# Nanobody substitutions against a helical face of propionate CoA-transferase

The nanobody covered a largely helical surface of propionate CoA-transferase from Desulfobotulus, where charged side chains lay among exposed phenylalanines and histidines. All structures and binding outcomes were predicted by computation, and none was measured.

Target sequence: MTNPAEEKKLEKRFSYDPEKNRFYVNFENYSIDSERDIHRIEFLVAEQLSHLDKRVDAIVNYENFNIKQDLMQNYTNMVNRLMEHFYAGVTRYTTSASLREELGKSLQQQQVKPNFYSSNEDAERALQP

Starting nanobody: QVQLQESGGGLVQAGGSLRLSCTTSGFTFSLLAVSWFRQAPGEEREFVGAIILNYDLTDYADSVKGRFTISRDNAKNTFYLQMNSLKTEDTAVYYCAAGSPGLGFGARSENYQYWGQGTQVTVSS

A model of the two together, with the target as the first chain:
């Protein structure tokens, strides 16, 4: 983990709504530059969700998100672990069609369903029971 | 009631190794993390590393990553901090701590409710 101020900034990207059983991940303007970043994300998610006796629906905001291709497999492996332990469903959104194509294709290659949408509203509707 | 007790501190030469133990009792399913912190004289308490109990995931401060390892022995209710390649700047009192649900964890000491008394580690050059 990094120093407390840097960790506190990253923590603000995650929030849980118990009324909707919804976990929000805000990767807007966020870059994953190392395996350390991926590990930190996993640790924070586990920290927030490990006490729950149920899985949650997650929505991930990927607007202006960046991740290098050589980190994609580590990221997708982490996403699979989170889905196995914590998530019931996951949707994702960004206004960037090229990012939805590139990240979506990479997720599919790792056997992770993209469930990508162009807006938050569409991603929210897709998680409706 | 939750109790923690550190042991295994002492004097060690730089480059050496030392294993600290944190013996625990009274843990419940609601406890989420055990962490190690350290404090050198005149300095603030510094995060060393943590383990998430229900997910068994560890993380470490950048200053110790690759040199220190947290492990557990559930049969002995004990957590370990294995410290390798020790440096003089690792000299400190080492504390183990445990956190309960709803407080958040990680590097922030204010999020841990239960603390041991500490064990001194002194690394000589």
């Amino acid at each position: 983990m990094t120093n407390p101020a840097e960790e506190k900034k990253l923590e603000k990207r995650f929030s849980y709504d118990p009324e909707k059983n919804r976990f929000y991940v805000n990767f807007e303007n966020y870059s994953i530059d190392s395996e350390r970043d991926i590990h930190r994300i996993e640790f924070l998610v586990a920290e927030q969700l490990s006490h729950l006796d149920k899985r949650v629906d997650a929505i991930v905001n990927y607007e202006n998100f960046n991740i290098k291709q050589d980190l994609m497999q580590n990221y997708t492996n982490m996403v699979n672990r989170l889905m196995e332990h914590f998530y019931a469903g996951v949707t994702r959104y960004t206004t960037s069609a090229s990012l939805r194509e590139e990240l979506g294709k990479s997720l599919q290659q790792q056997q992770v369903k993209p469930n990508f949408y162009s807006s938050n509203e569409d991603a929210e509707r897709a998680l409706q029971p | 009631q939750v109790q923690l007790q550190e042991s295994g501190g002492g004097l060690v030469q730089a480059g050496g190794s030392l294993r600290l133990s944190c013996t625990t009792s009274g843990f419940t399913f609601s406890l989420l993390a055990v962490s190690w912190f350290r404090q050198a004289p005149g300095e603030e308490r510094e995060f060393v590393g943590a383990i998430i109990l229900n997910y068994d995931l560890t993380d470490y401060a950048d200053s110790v990553k690759g040199r220190f390892t947290i492990s557990r022995d559930n049969a002995k209710n004990t957590f370990y901090l294995q410290m390798n390649s020790l440096k003089t700047e690792d000299t400190a009192v080492y504390y183990c701590a445990a956190g309960s649900p709803g407080l958040g964890f990680g590097a922030r000491s204010e999020n841990y409710q239960y603390w041991g008394q500490g064990t001194q580690v002194t690394v000589s050059s």

Numbering ran sequentially along each chain, without an antibody scheme. Each candidate carried substitutions in the nanobody and was compared with the template, the best design up to that point.

## CDR3 near the target's N terminus

The first candidate carried A107P, replacing an alanine that grazed target T2, P4 and E7. It was a poorer predicted binder and had no reliable pose. Proline restricts the backbone, which may have been unfavorable in this version of the loop.

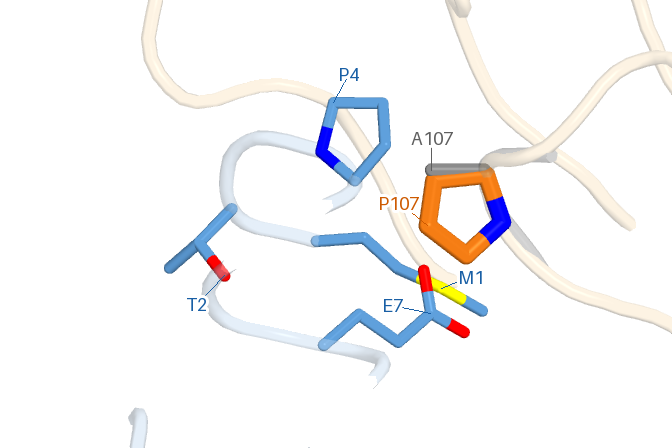
A107P overlaid on the template's pose, with the old side chain in gray, the new one in orange and target M1, T2, P4 and E7 in blue. Throughout, dashed lines are the polar contacts of just the one model drawn; the text follows the consensus of the predictions, so the two can differ.

## CDR1 and CDR2 along the central helix

T58Q changed a CDR2 threonine whose backbone hydrogen-bonded to target H39. The result was a poorer predicted binder that could not be placed with confidence. A backbone contact did not explain why the side chain mattered.

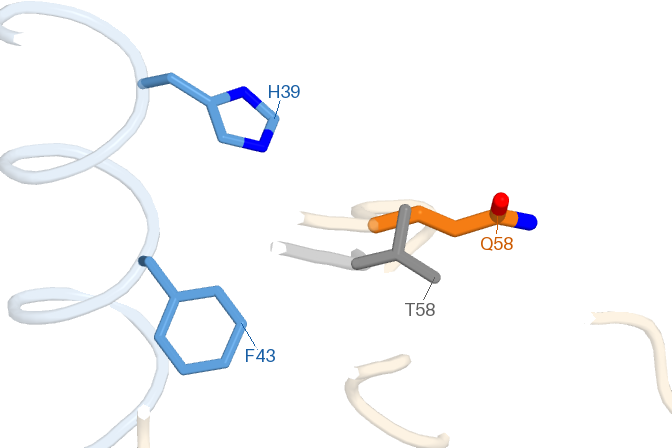
T58Q beside target H39 and F43.

In CDR1, A33I replaced an alanine with no consistent target contact. This candidate was a far better predicted binder and became the template. I33 lay against target E47, probably filling space that alanine left empty. Elsewhere, binder F105 gained contact with target E11, and binder D59 lost contact with target H39.

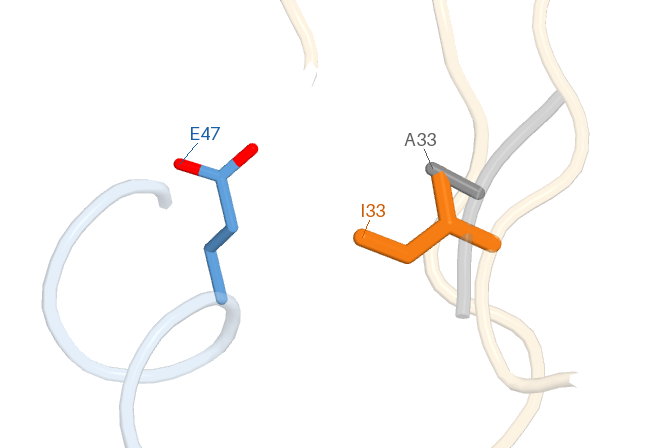
A33I beside target E47.

I52Y altered a CDR2 isoleucine that rested on target F43, A46 and E47. It gave a far poorer predicted binder with no dependable pose. The long, rigid tyrosine was probably too large for this spot on the helix.

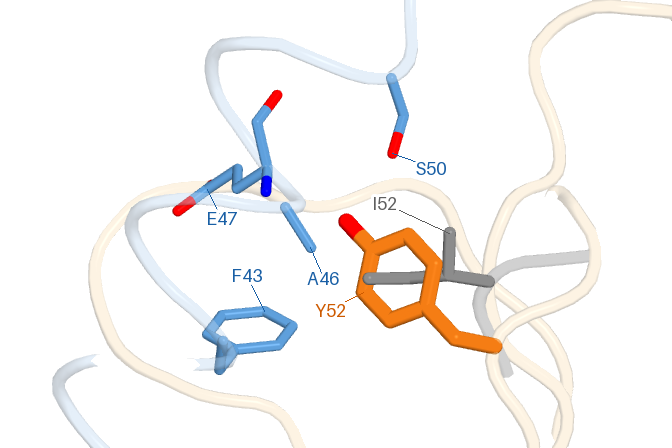
I52Y among target F43, A46, E47 and S50.

Y55F removed the hydroxyl from a tyrosine that hydrogen-bonded to target E42 and lay against E42, A46, H85 and F86. The candidate was a poorer predicted binder. Its ring touched target S50, H85 and F86, but no longer E42 or A46. Losing the hydrogen bond likely contributed, despite new contacts from binder P101 and G102 to target E47.

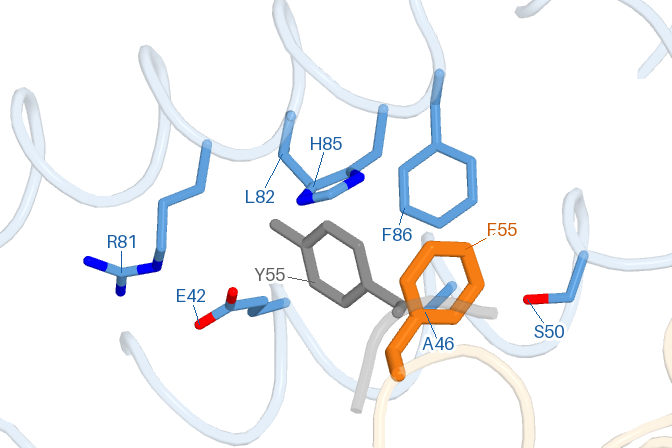
Y55F with target E42, A46, S50, H85 and F86.

## The loops around target E47 and S50

G106N added a side chain to a CDR3 glycine whose backbone hydrogen-bonded to target E47. A far poorer predicted binder resulted. The bond persisted, so the contacts did not explain the decline; the loop may have needed glycine's small size or conformational freedom.

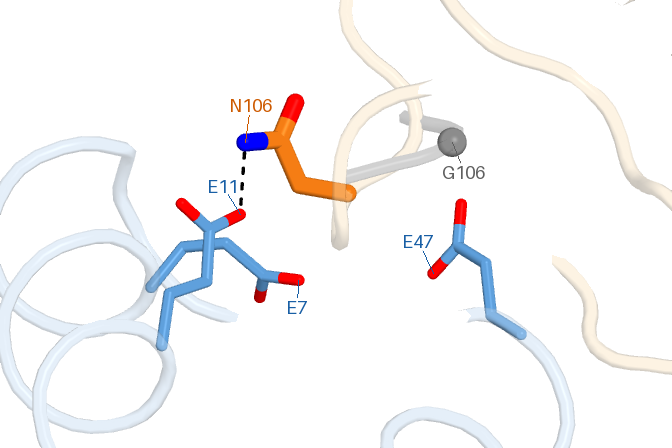
G106N near target E7, E11 and E47, with the template overlaid on the candidate's pose.

F105D replaced an aromatic ring that leaned on target E11, L44 and E47. This was a poorer predicted binder. Aspartate gave up that packing and put a negative charge near target E11, both plausible penalties.

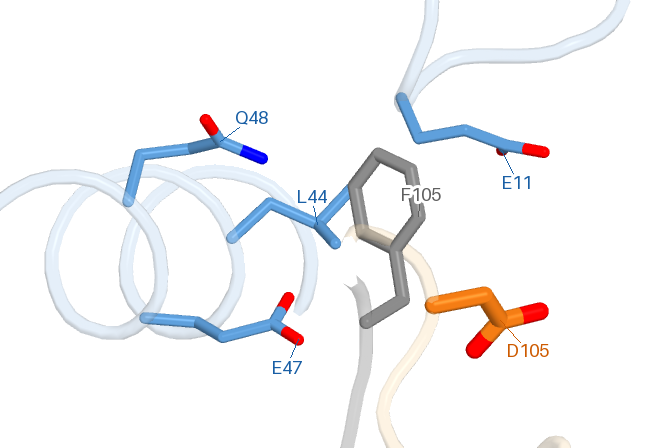
F105D with target E11, L44, E47 and Q48.

The next candidate combined N54Y, L103N and G106D. In the template, N54 brushed target S50 and H85, L103 brushed target Q48, and G106 made its backbone bond to target E47. The combination was a far poorer predicted binder whose placement was uncertain. Loss of the glycine was a plausible cause, given G106N, but no substitution was isolated.

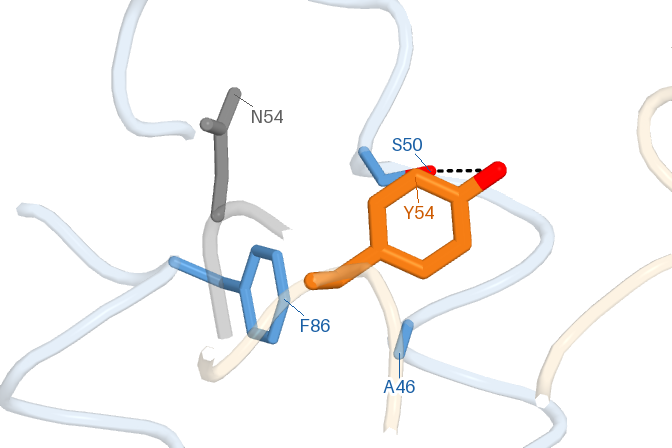
N54Y near target A46, S50 and F86.

L32S exchanged a CDR1 leucine that sat against target S50 and H51. The candidate was a better predicted binder, and S32 joined I33 in the template. Serine touched the same two residues, leaving the gain unexplained by contacts, although a small polar group may have suited this polar loop.

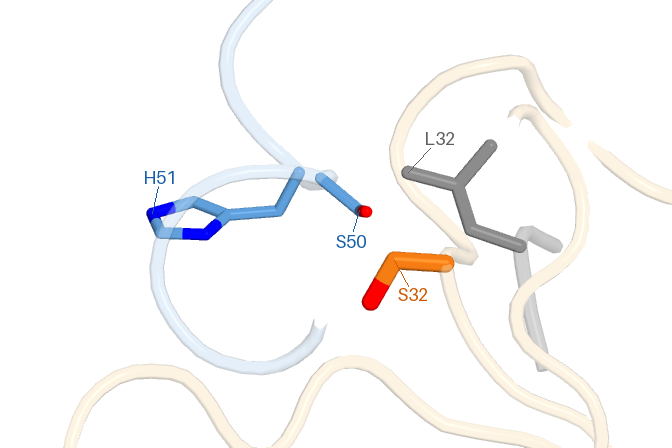
L32S beside target S50 and H51.

## The aromatic patch and the N-terminal helix

F29Q, Y55T and D59F were made together. Binder F29 had touched target D53, D59 had touched target F43, and Y55 had spanned target E42, A46, H85 and F86. They produced a far poorer predicted binder without a credible pose. Removal of the tyrosine may have contributed, though its effect could not be separated from the others.

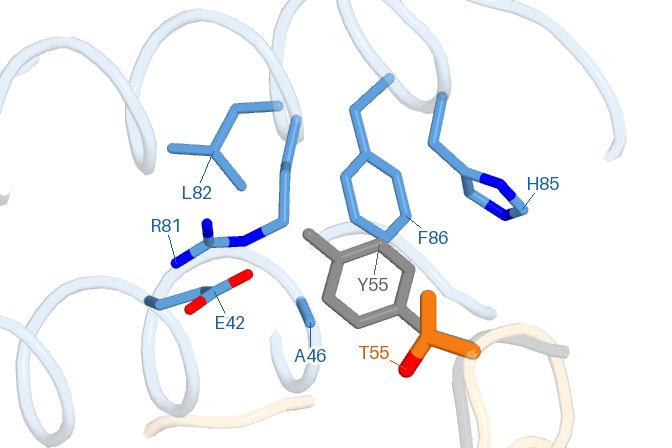
Y55T overlaid on the template's pose near target E42, A46, H85 and F86.

A107Y enlarged the CDR3 alanine, which now lightly touched target M1, E7 and E47. It yielded a comparable predicted binder, and the template was kept. Tyrosine formed a hydrogen bond to target E11, perhaps worth little more than the bonds to water it replaced.

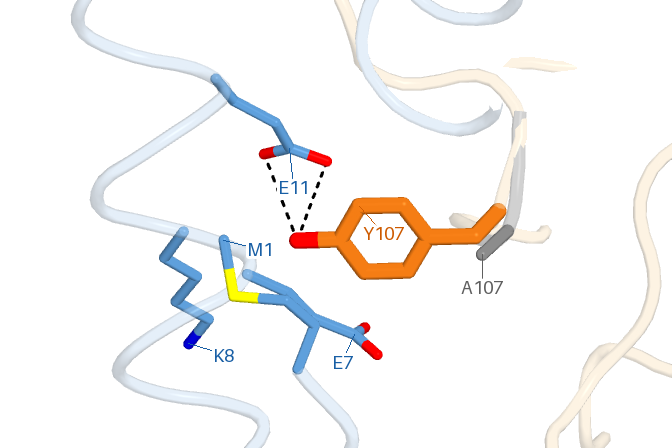
A107Y with target M1, E7, K8 and E11.

Y55A removed the side chain that bonded to target E42 and also covered A46, H85 and F86. This candidate was a far poorer predicted binder. Alanine reached only target F86, and the salt bridge from binder R108 to target E11 disappeared, as did the contact of binder L57 with target H39. The steeper decline than with Y55F suggested that the ring mattered as well as the hydroxyl.

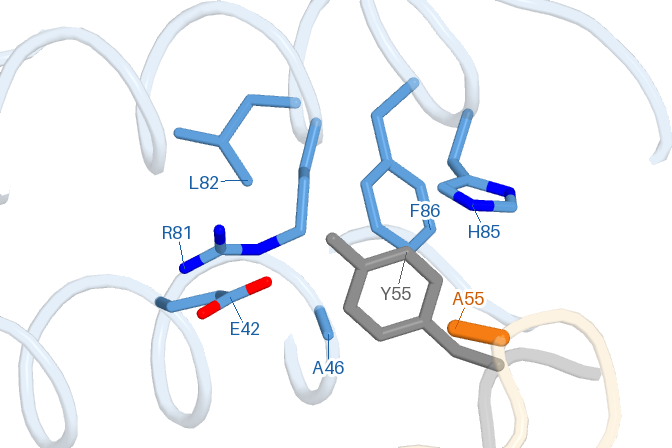
Y55A with target E42, A46, H85 and F86.

I52F put a ring in place of the isoleucine lying on target F43, A46 and E47. It made a poorer predicted binder. Phenylalanine retained all three partners and added target S50, so lost packing partners were not the explanation. Together with I52Y, this suggested that a compact aliphatic shape fitted better than an aromatic one.

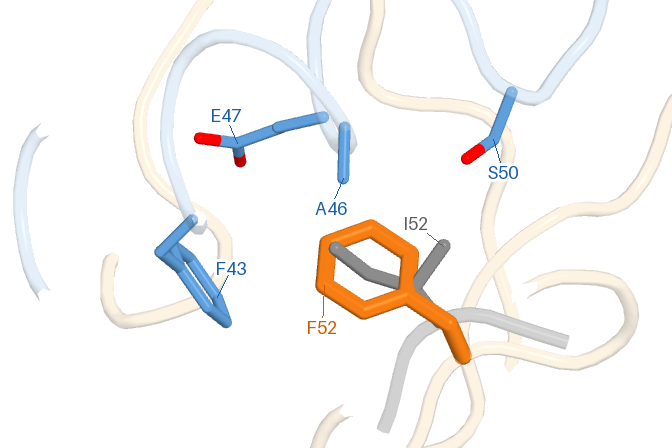
I52F among target F43, A46, E47 and S50.

R108P replaced a CDR3 arginine that formed a salt bridge with target E11 while lying near the similarly charged target K8. The outcome was a far poorer predicted binder with no trustworthy pose. Loss of the charge pair, proline's constraint on the backbone, or both could have been responsible.

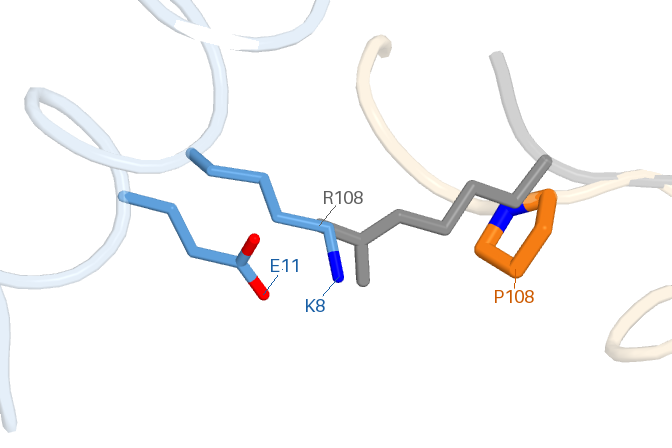
R108P overlaid on the template's pose beside target K8 and E11.

## Across the three CDRs

S32T, Y55V and T58Y were combined. Binder S32 had contacted target S50 and H51, Y55 had occupied its site between target E42 and F86, and the T58 backbone had bonded to target H39. This was a far poorer predicted binder. T32 and Y58 preserved their positions' contacts, whereas V55 kept target H85 and F86 but lost E42 and A46. That pattern pointed toward position 55 without isolating it.

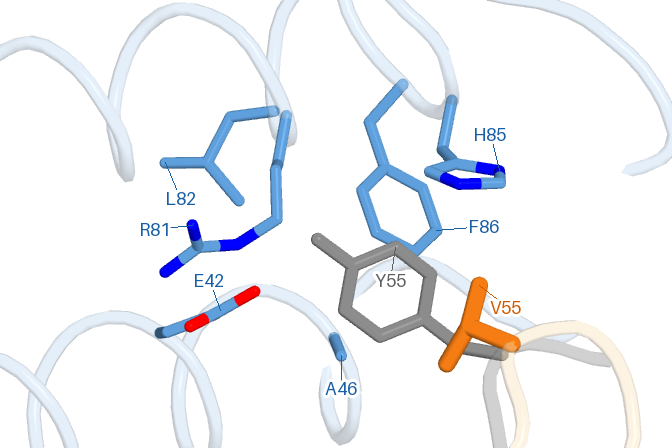
Y55V with target E42, A46, H85 and F86.

Another candidate carried T58Q, G102L and G106R. The backbones of T58 and G106 had bonded to target H39 and E47, respectively, and G102 had skimmed target E47, Q48 and H51. It was a far poorer predicted binder and lacked a reliable placement. T58Q and a different substitution at G106 had each been unfavorable alone, so both positions may have contributed.

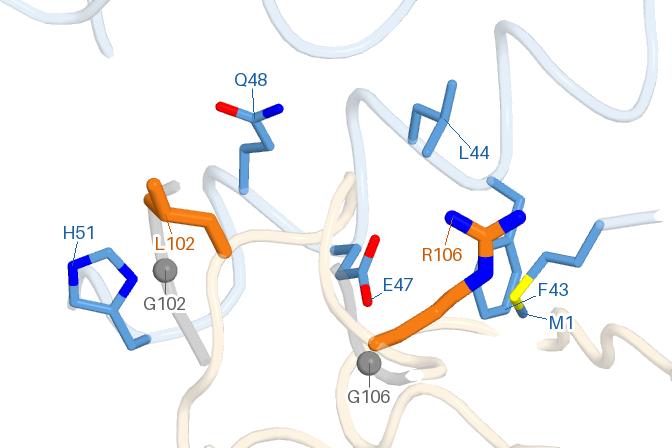
G102L and G106R overlaid on the template's pose near target F43, L44, E47, Q48 and H51.

Y55W, T58L and S100H changed the tyrosine bonded to target E42, the threonine bonded through its backbone to target H39, and a serine in marginal contact with target H51. Together they gave a far poorer predicted binder whose pose was unresolved. Tryptophan may have fitted the tyrosine site badly, but the individual effects remained unknown.

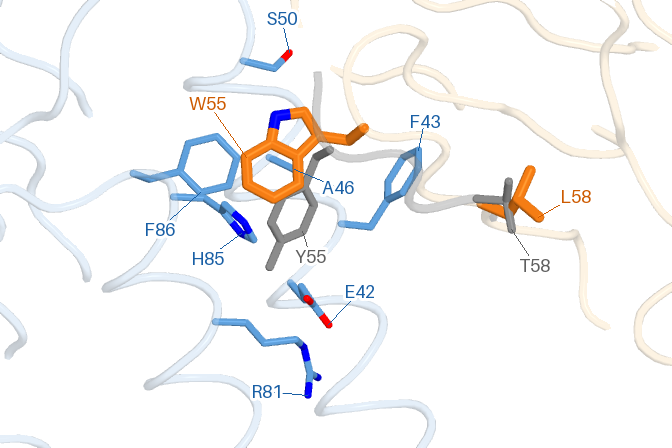
Y55W and T58L with target E42, F43, A46, H85 and F86.

D56G, G102H and A107P were introduced together. D56 had no persistent target contact, G102 had grazed target E47, Q48 and H51, and A107 had grazed target M1, E7 and E47. The candidate was a better predicted binder and became the template. P107 rested against target E7, while G56 and H102 had no stable target partners. Binder I33 gained contact with target F43 and binder P101 with target H51, though binder S32 and F105 lost some packing. Because A107P alone had been unfavorable in the starting design, its effect may have depended on the surrounding sequence, or its companions may have outweighed a cost. No single substitution could be credited.

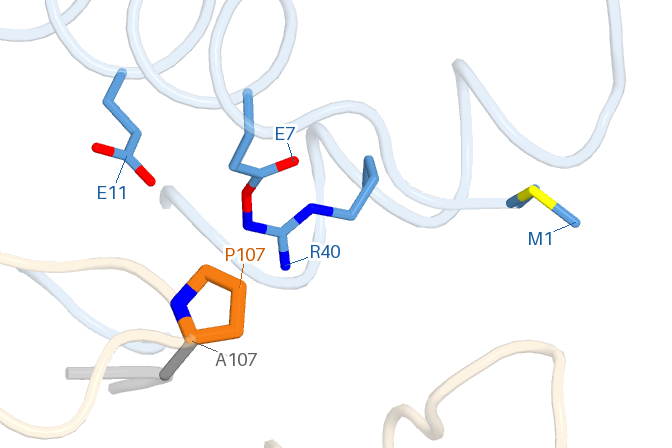
A107P with target M1, E7, E11 and R40.

## The complete interface

The best design carried L32S, A33I, D56G, G102H and A107P. It was a far better predicted binder than the starting nanobody, with a confidently modelled interface.

Final nanobody: QVQLQESGGGLVQAGGSLRLSCTTSGFTFSLSIVSWFRQAPGEEREFVGAIILNYGLTDYADSVKGRFTISRDNAKNTFYLQMNSLKTEDTAVYYCAAGSPHLGFGPRSENYQYWGQGTQVTVSS

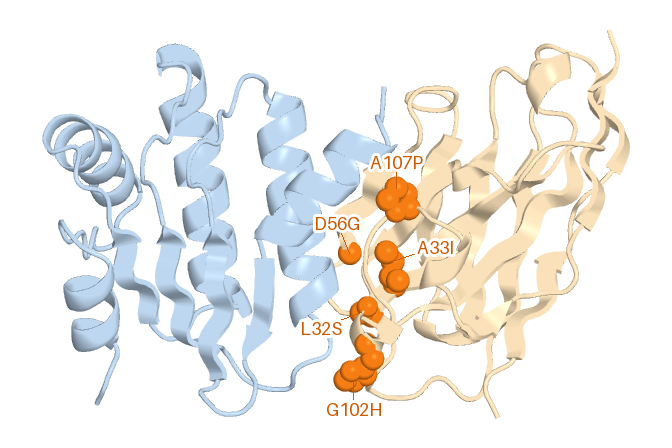
The final complex, with the target in pale blue, the binder in pale orange and side chains that differ from the start as orange spheres.

The predictions favored compact hydrophobic packing on the central helix, with isoleucines at binder positions 33 and 52 covering target F43 and E47. They favored tyrosine at 55, its ring against target H85 and F86 and its hydroxyl toward target E42, and serine over leucine at 32. Threonine was preferred at 58, where the backbone bonded to target H39. In CDR3, they favored phenylalanine at 105 and glycine at 106 beside target E47, and arginine at 108 opposite target E11. Position 107 accepted tyrosine, but proline only in combination.

The predictions weighed against aromatic rings at binder position 52, replacing Y55, an acid at 105, a side chain at 106 and proline at 108. Extra contacts alone did not ensure a better predicted binder.